# Reading an antibody interface on Pcc1, mutant by mutant

The binder, an antibody Fv, covers a patch of the transcription factor Pcc1 from Ordospora made up of the N-terminal strand, a nearby hairpin loop and one face of a helix. All structures and binding outcomes here are computed, and none has been measured.

Target: MVFKALLELPCESPELVSIAICNEDAEVNKANVEYSHHDNHIVINLSAHRAKDLSRAINAILSRFRLCTETVEMCKSLQK

Starting Fv: VH: EVQLVQSGPELKKPGASVKVSCKASGYTFTDYIMNWVRQAPGQGLEWMGWINTNTGEPTYADDFKGRFVFSLDTSVSTAYLQISSLKAEDTAVYYCERSNYLGNWGQGTLVTVSS VL: DIQVTQSPSSLSASVGDRVTITCITSTDVFGLLNWYQQKPGKVPKLLISGATTLKPGVPSRFSGSGSGTDFTLTISSLQPEDVATYYCLQIVFVPKTFGQGTKVEIK

This is the structural model for those sequences.
Amino acid sequence: MVFKALLELPCESPELVSIAICNEDAEVNKANVEYSHHDNHIVINLSAHRAKDLSRAINAILSRFRLCTETVEMCKSLQK
Amino acid sequence: EVQLVQSGPELKKPGASVKVSCKASGYTFTDYIMNWVRQAPGQGLEWMGWINTNTGEPTYADDFKGRFVFSLDTSVSTAYLQISSLKAEDTAVYYCERSNYLGNWGQGTLVTVSS
Amino acid sequence: DIQVTQSPSSLSASVGDRVTITCITSTDVFGLLNWYQQKPGKVPKLLISGATTLKPGVPSRFSGSGSGTDFTLTISSLQPEDVATYYCLQIVFVPKTFGQGTKVEIK
């Protein structure tokens, strides 16, 4: 049985953010993860054979996304 | 202003095919995914799937794998839903929706299937 | 499939009442749950994205809360124009799953 998730993540700097979140680690390694990005969002396809592996990968990716977007927003406000 | 304009209502017999169009304007079409949502008469909303408008890759809910096909013509900023081998239970309003976060909806296309 | 159980299925309240609608998901959806309003004969309208983010143009009497598997839409003071069916949607797992809807009426 294959469990699937499909995330759309809106962001202003998707190219930079996708690079920051695409790094493999132990929490993501048990899931198949495919990224694509567009001007204003990132699309992520995830699949895993176990629901817990999928959920862990989703949580890890979302945590990285939230940290990365907060950092980008902070850098933009300092430039002003 | 962002607009999604869908093709007009369709009356079909069982076994026929229909192609619903959803023409986008006011934004760069390939920047956002396009959802398809079904609502049978008097019923709730049902997610059918989405299409990645940049890659052309569709994703279908299990109930919509087979007779339902999403496609694009990016040269005219248009998404399509084709339904083959129409059944009476396909009678519904079909909506296109841009993105999970922006909430732009087409006006809906009523497809009626009756003998 | 991820089940999304919405309650109540219908409710009737007076103008000015506080209205609460809940959605419970069969698994953690990481706060990625949307709320929609569909007035009779109209297309659905996105009210709240990501459990808590109120969309532009939506009256401030609407709010969303929740995390994990439990989510709530609140109307702080019901108005006549809020007569509609409300739906939640989990936007993580395939297929994306709407709740069954809550029909809100004025008594």

H: and L: mark the binder's heavy and light chains, numbered sequentially, and unprefixed residues belong to the target. Initially, the heavy chain meets strand residues L6, E8 and P10 and the H38–H41 hairpin. The light chain pairs with the backbone of K4 and L6 and lies against the helix from L54 to L62. Each mutant is built on and compared with the template, meaning the best design so far.

## 1. H:T59V and H:N100D

This mutant is predicted to bind more tightly than the starting Fv, and it becomes the template.

H:59, in CDR-H2, makes no lasting target contact as either residue. In CDR-H3, H:D100 keeps the asparagine's backbone hydrogen bond to E8 but puts a negative charge beside that glutamate. H:E57 also ends up near the like-charged E34. These contacts don't explain the gain.

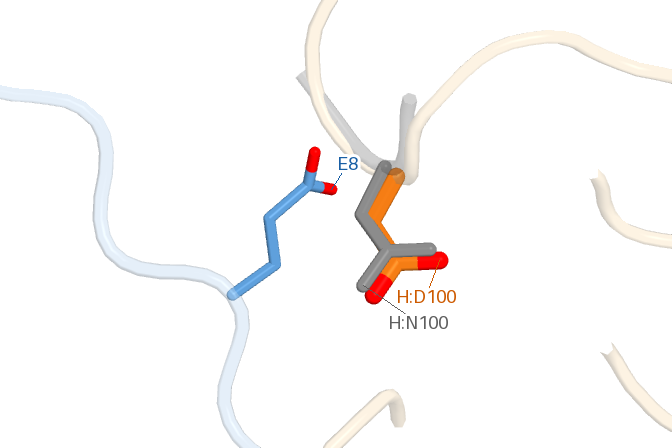
H:N100D beside E8, with the old side chain in gray, the new one in orange and the target in blue. The close-ups each come from a single predicted structure, whose polar contacts are dashed; a bond that most other predictions lack is treated as absent in the text.

## 2. H:D31S and L:I91F

Predicted binding is about the same with these substitutions, so the template stays.

In CDR-H1, H:D31 sits near the like-charged D39 and hydrogen-bonds to H41 through its backbone. Serine trades both for a hydrogen bond to D39, which may be an even exchange. L:91, in CDR-L3, only grazes L6 either way.

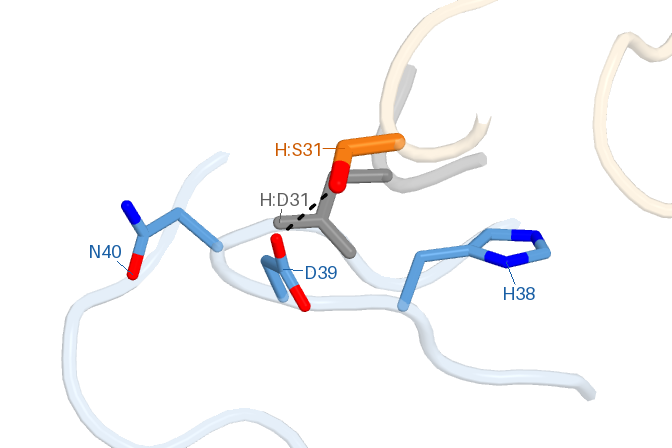
H:D31S with target H38, D39 and N40.

## 3. H:S99H and L:V92Y

After these substitutions, expect a large loss of affinity relative to the template.

H:S99 hydrogen-bonds to E8, while L:V92 pairs backbone to backbone with L6 and rests against L7 and I58. The mutant cannot be placed reliably on the target. Both changes put a ring where a compact side chain was, so crowding at either site is plausible.

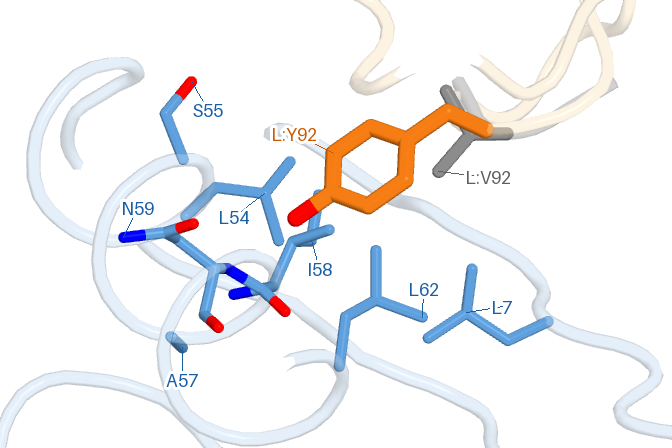
L:V92Y overlaid on the template's pose, with target L7, I58 and neighboring helix residues.

## 4. H:T30V and L:F93I

Here the modelled binding is far weaker than the template's.

H:T30 only brushes H38, whereas L:F93 lies against L54 and I58 on the helix. No dependable bound structure emerges. Losing the broad aromatic face seems the likelier cause, though the pair doesn't isolate it.

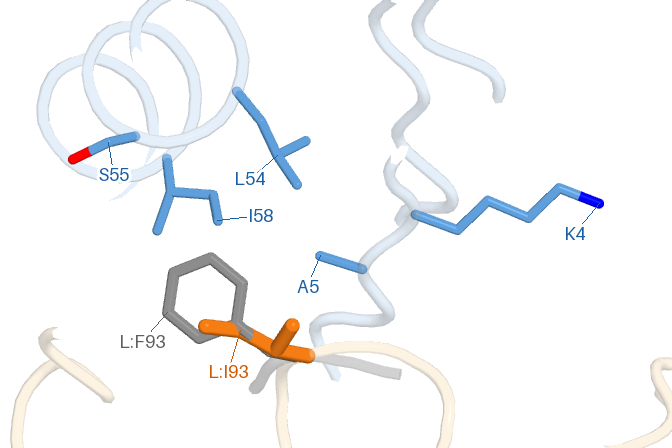
L:F93I with target K4, A5, L54, S55 and I58.

## 5. H:D31T, H:Y101N, L:F30K and L:V94I

The short version: binding is predicted to be much worse.

In the template, H:Y101 covers E8 and P10 and hydrogen-bonds to the E8 backbone. L:F30, in CDR-L1, spans S55, I58, N59 and L62. L:V94 pairs with K4 and touches A5, and H:D31 bonds to H41. The mutant's placement is uncertain. Removing both rings and putting a charge against a partly hydrophobic helix face could well be costly, but no single substitution can be blamed.

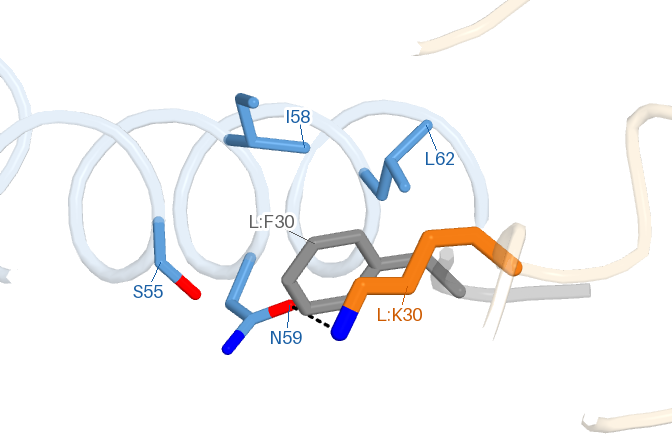
L:F30K with target S55, I58, N59 and L62.

## 6. H:D31S and L:F30T

The Fv bearing this pair is expected to engage Pcc1 far less tightly than the template.

L:T30 still reaches I58 and N59 but loses S55, L62 and the backbone hydrogen bond to R66. L:F93 also slips off I58, and a new backbone bond from L:D28 to S55 apparently doesn't compensate. H:S31 keeps the bond to H41. Since H:D31S was tolerated in mutant 2, the reduced helix coverage at L:30 is the probable cause.

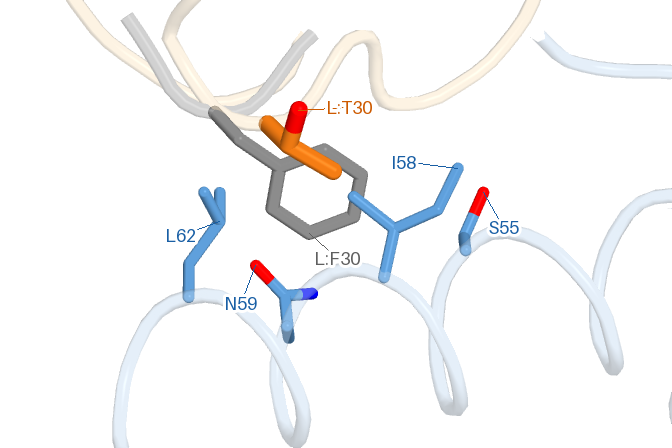
L:F30T with target S55, I58, N59 and L62.

## 7. H:N54D and L:L32M

This mutant is likely a far looser binder than the template.

H:N54 rests against H38, and L:L32 against L62. The aspartate adds a charge near a hairpin that already carries D39, while methionine keeps L:32 hydrophobic. With no trustworthy model of the complex, the contacts can't tell us which matters.

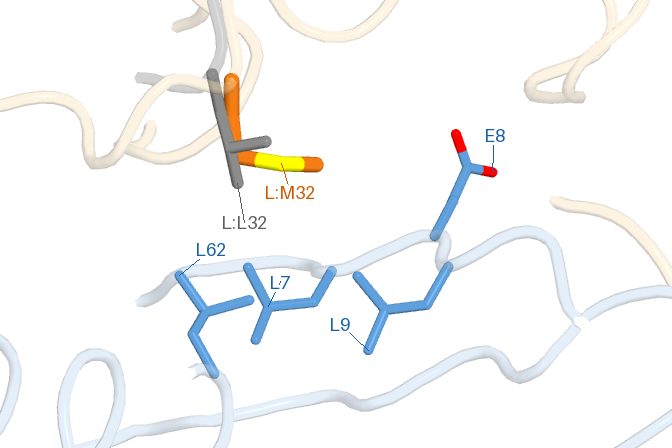
L:L32M with target L7, E8, L9 and L62.

## 8. H:T30S and H:S99A

Computed binding is severely impaired by these substitutions.

H:T30 has little to lose at H38, but alanine at H:99 removes the hydroxyl that bonds to E8. The bound arrangement is unresolved. With mutant 3, this suggests that H:99 needs to be both small and polar, although neither mutant changes it alone.

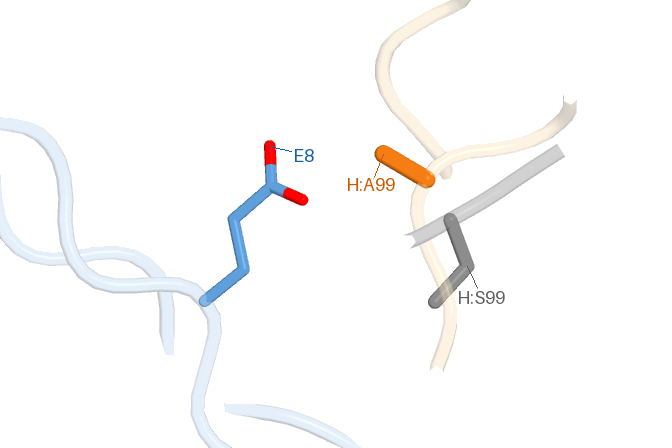
H:S99A beside target E8.

## 9. H:Y101W and L:I91V

With this pair, the prediction is a gain in affinity, and both substitutions enter the template.

Tryptophan gives up the tyrosine's hydrogen bond to the E8 backbone, but it still covers E8 and P10 and now reaches H41. The larger ring bridges strand and hairpin, which plausibly explains the gain. L:V91 grazes L6 much as isoleucine does. Elsewhere, H:N54 leaves H38, and H:E57 moves away from E34, possibly easing repulsion.

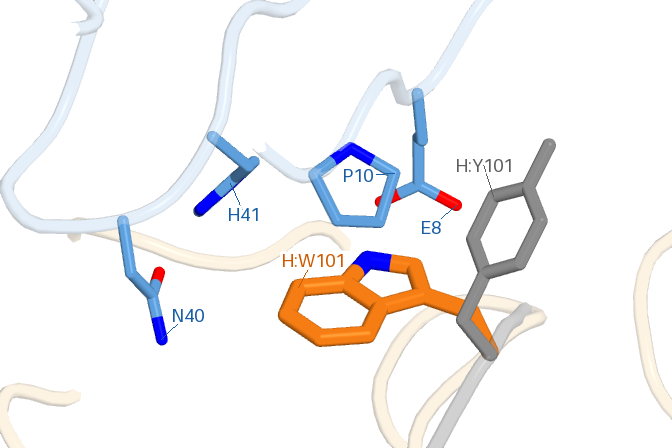
H:Y101W with target E8, P10, N40 and H41.

## 10. H:N52F, H:D100S, L:L32M and L:V92I

This mutant is modelled to bind more strongly than the template and replaces it, carrying all four substitutions forward.

H:N52 has no stable contact, whereas phenylalanine joins H:W50 against L6. H:S100 keeps the backbone bond to E8 and replaces charge repulsion with a further hydrogen bond. L:M32 settles against L7 and L62, which the leucine only skims in the preceding template. L:I92 retains the L6 pairing and the contacts with L7 and I58. The contact with A5 passes from L:V94 to L:F93.

Better hydrophobic coverage and a friendlier partner for E8 may both contribute. L:L32M is evidently acceptable here, which points toward H:N54D as the problem in mutant 7, though the backgrounds differ.

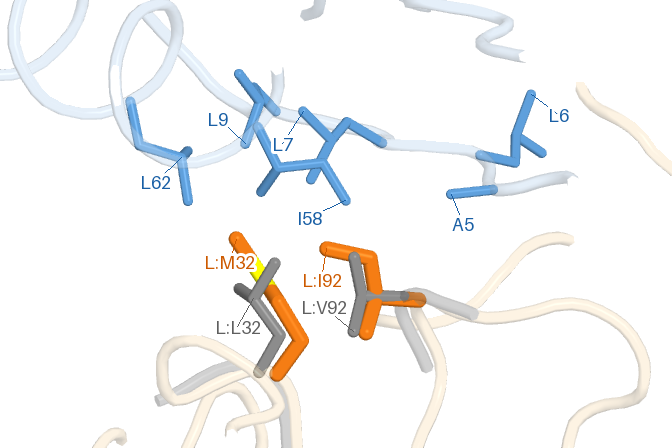
L:V92I and L:L32M with target A5, L6, L7, L9, I58 and L62.

## 11. L:F30Y and L:I92M

In short, expect much worse binding.

L:F30 and L:I92 both touch I58, from CDR-L1 and CDR-L3 respectively. Tyrosine adds a hydroxyl against the helix, and methionine replaces a branched side chain with a longer, flexible one. The mutant has no reliable placement, so the fit may be tight enough to reject even conservative changes at one or both sites.

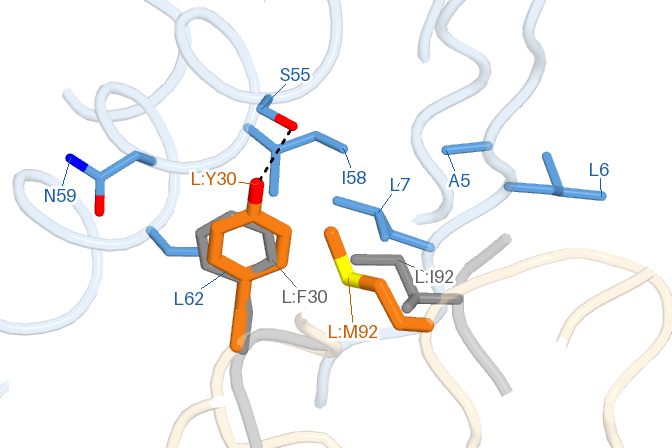
L:F30Y and L:I92M with target A5, L6, L7, S55, I58, N59 and L62.

## 12. H:Y32D and H:S100T

The Fv with these substitutions is predicted to hold the target less tightly than the template.

H:Y32 hydrogen-bonds to N40 and lies against H41, while aspartate loses the bond and hardly reaches H41. H:T100 loses the serine's hydrogen bonds to E8, perhaps because its extra methyl disturbs the geometry. A new backbone bond from H:D31 to H38 and restored contact between L:V94 and A5 don't appear to make up for this.

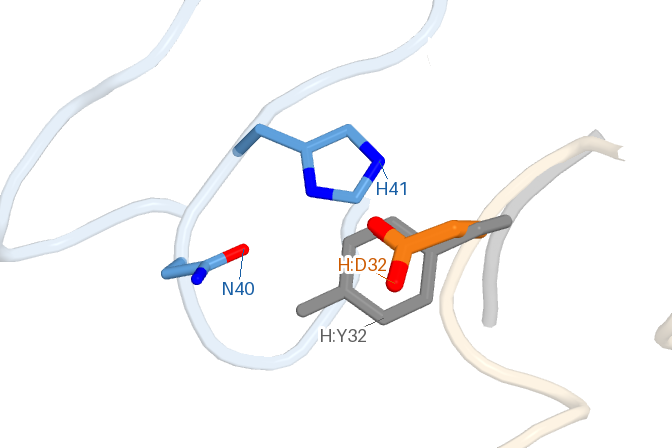
H:Y32D with target N40 and H41.

## 13. H:N54T and H:W101S

This one is likely far looser than the template.

H:54 goes from no steady contact to a glancing one with H38. Serine at H:101 loses all the tryptophan's contacts with E8, P10 and H41. That exposed surface is the natural explanation, and it agrees with mutants 5 and 9.

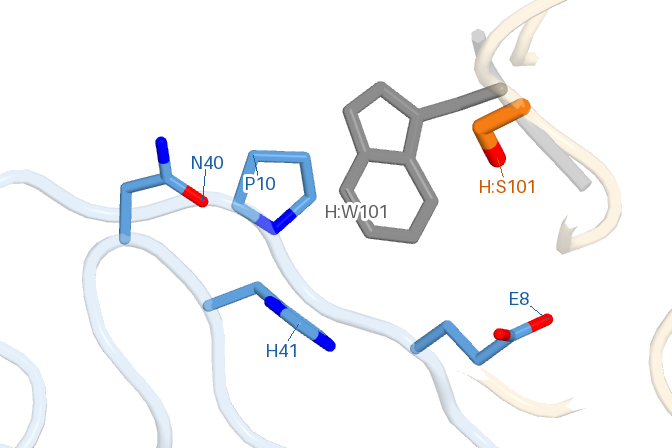
H:W101S with target E8, P10, N40 and H41.

## 14. H:S99R and H:S100G

Predicted binding is badly impaired under this pair.

Both serines hydrogen-bond to E8, and without them no convincing complex is found. Arginine might seem a good partner for glutamate, but it may be too long for a site that serine fits. Glycine removes the other hydroxyl and could loosen CDR-H3.

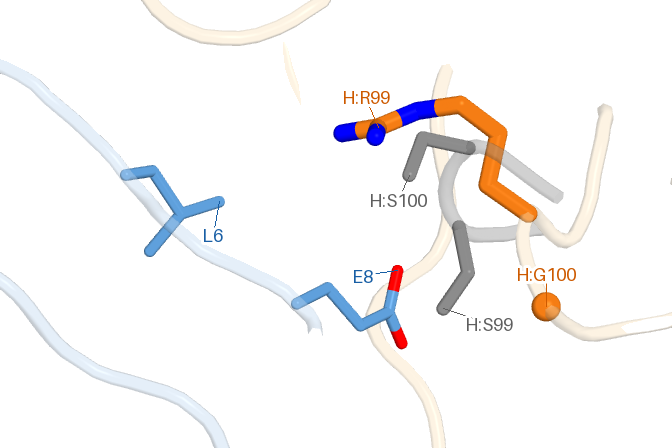
H:S99R and H:S100G with target L6 and E8.

## 15. H:I33K, H:W50I, H:S100L and L:I92Q

After these substitutions, the expected affinity falls far below the template's.

All four positions meet the strand: H:I33 and H:S100 at E8, H:W50 at L6, and L:I92 at L6 and L7. The mutant shrinks the cover over L6, removes a hydroxyl beside E8 and makes two hydrophobic contacts polar. Its binding geometry is uncertain, so the effects can't be separated.

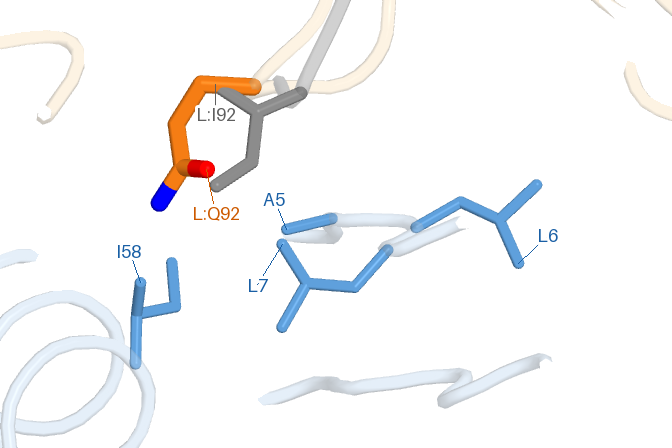
L:I92Q overlaid on the template's pose, with target A5, L6, L7 and I58.

## What Pcc1 wants from a binder

The best design is mutant 10, with a confidently modelled interface and far better predicted binding than the start. It carries H:N52F, H:T59V, H:N100S, H:Y101W, L:L32M, L:I91V and L:V92I.

Final Fv: VH: EVQLVQSGPELKKPGASVKVSCKASGYTFTDYIMNWVRQAPGQGLEWMGWIFTNTGEPVYADDFKGRFVFSLDTSVSTAYLQISSLKAEDTAVYYCERSSWLGNWGQGTLVTVSS VL: DIQVTQSPSSLSASVGDRVTITCITSTDVFGMLNWYQQKPGKVPKLLISGATTLKPGVPSRFSGSGSGTDFTLTISSLQPEDVATYYCLQVIFVPKTFGQGTKVEIK

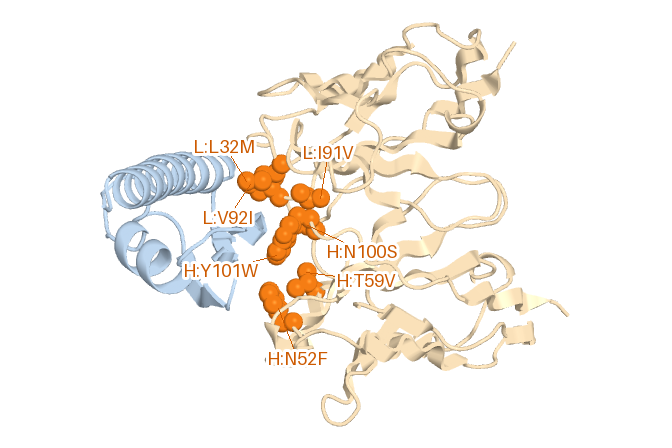
The final complex, with Pcc1 in pale blue, the Fv in pale orange and side chains that differ from the start as orange spheres.

Every mutant combines substitutions, so preferences at individual positions are inferences. Along the strand, the predictions favor serines at H:99 and H:100 bonding to E8, with H:I33 alongside, and aromatics at H:50 and H:52 over L6. They also favor a large ring at H:101, ideally tryptophan, linking E8 and P10 to H41. L:92 and L:V94 supply the backbone pairing, with valine or isoleucine suiting L:92.

On the helix, they favor phenylalanines at L:30 and L:93 around I58, with L:M32 reaching L7 and L62. At the hairpin, H:Y32 serves N40 and H41. The peripheral H:31 and L:91 look more forgiving.

The predictions argue against shrinking the aromatic contacts, adding polarity at L:30, putting long or ring-shaped side chains at L:92, or replacing H:S99, even with a positive charge aimed at E8.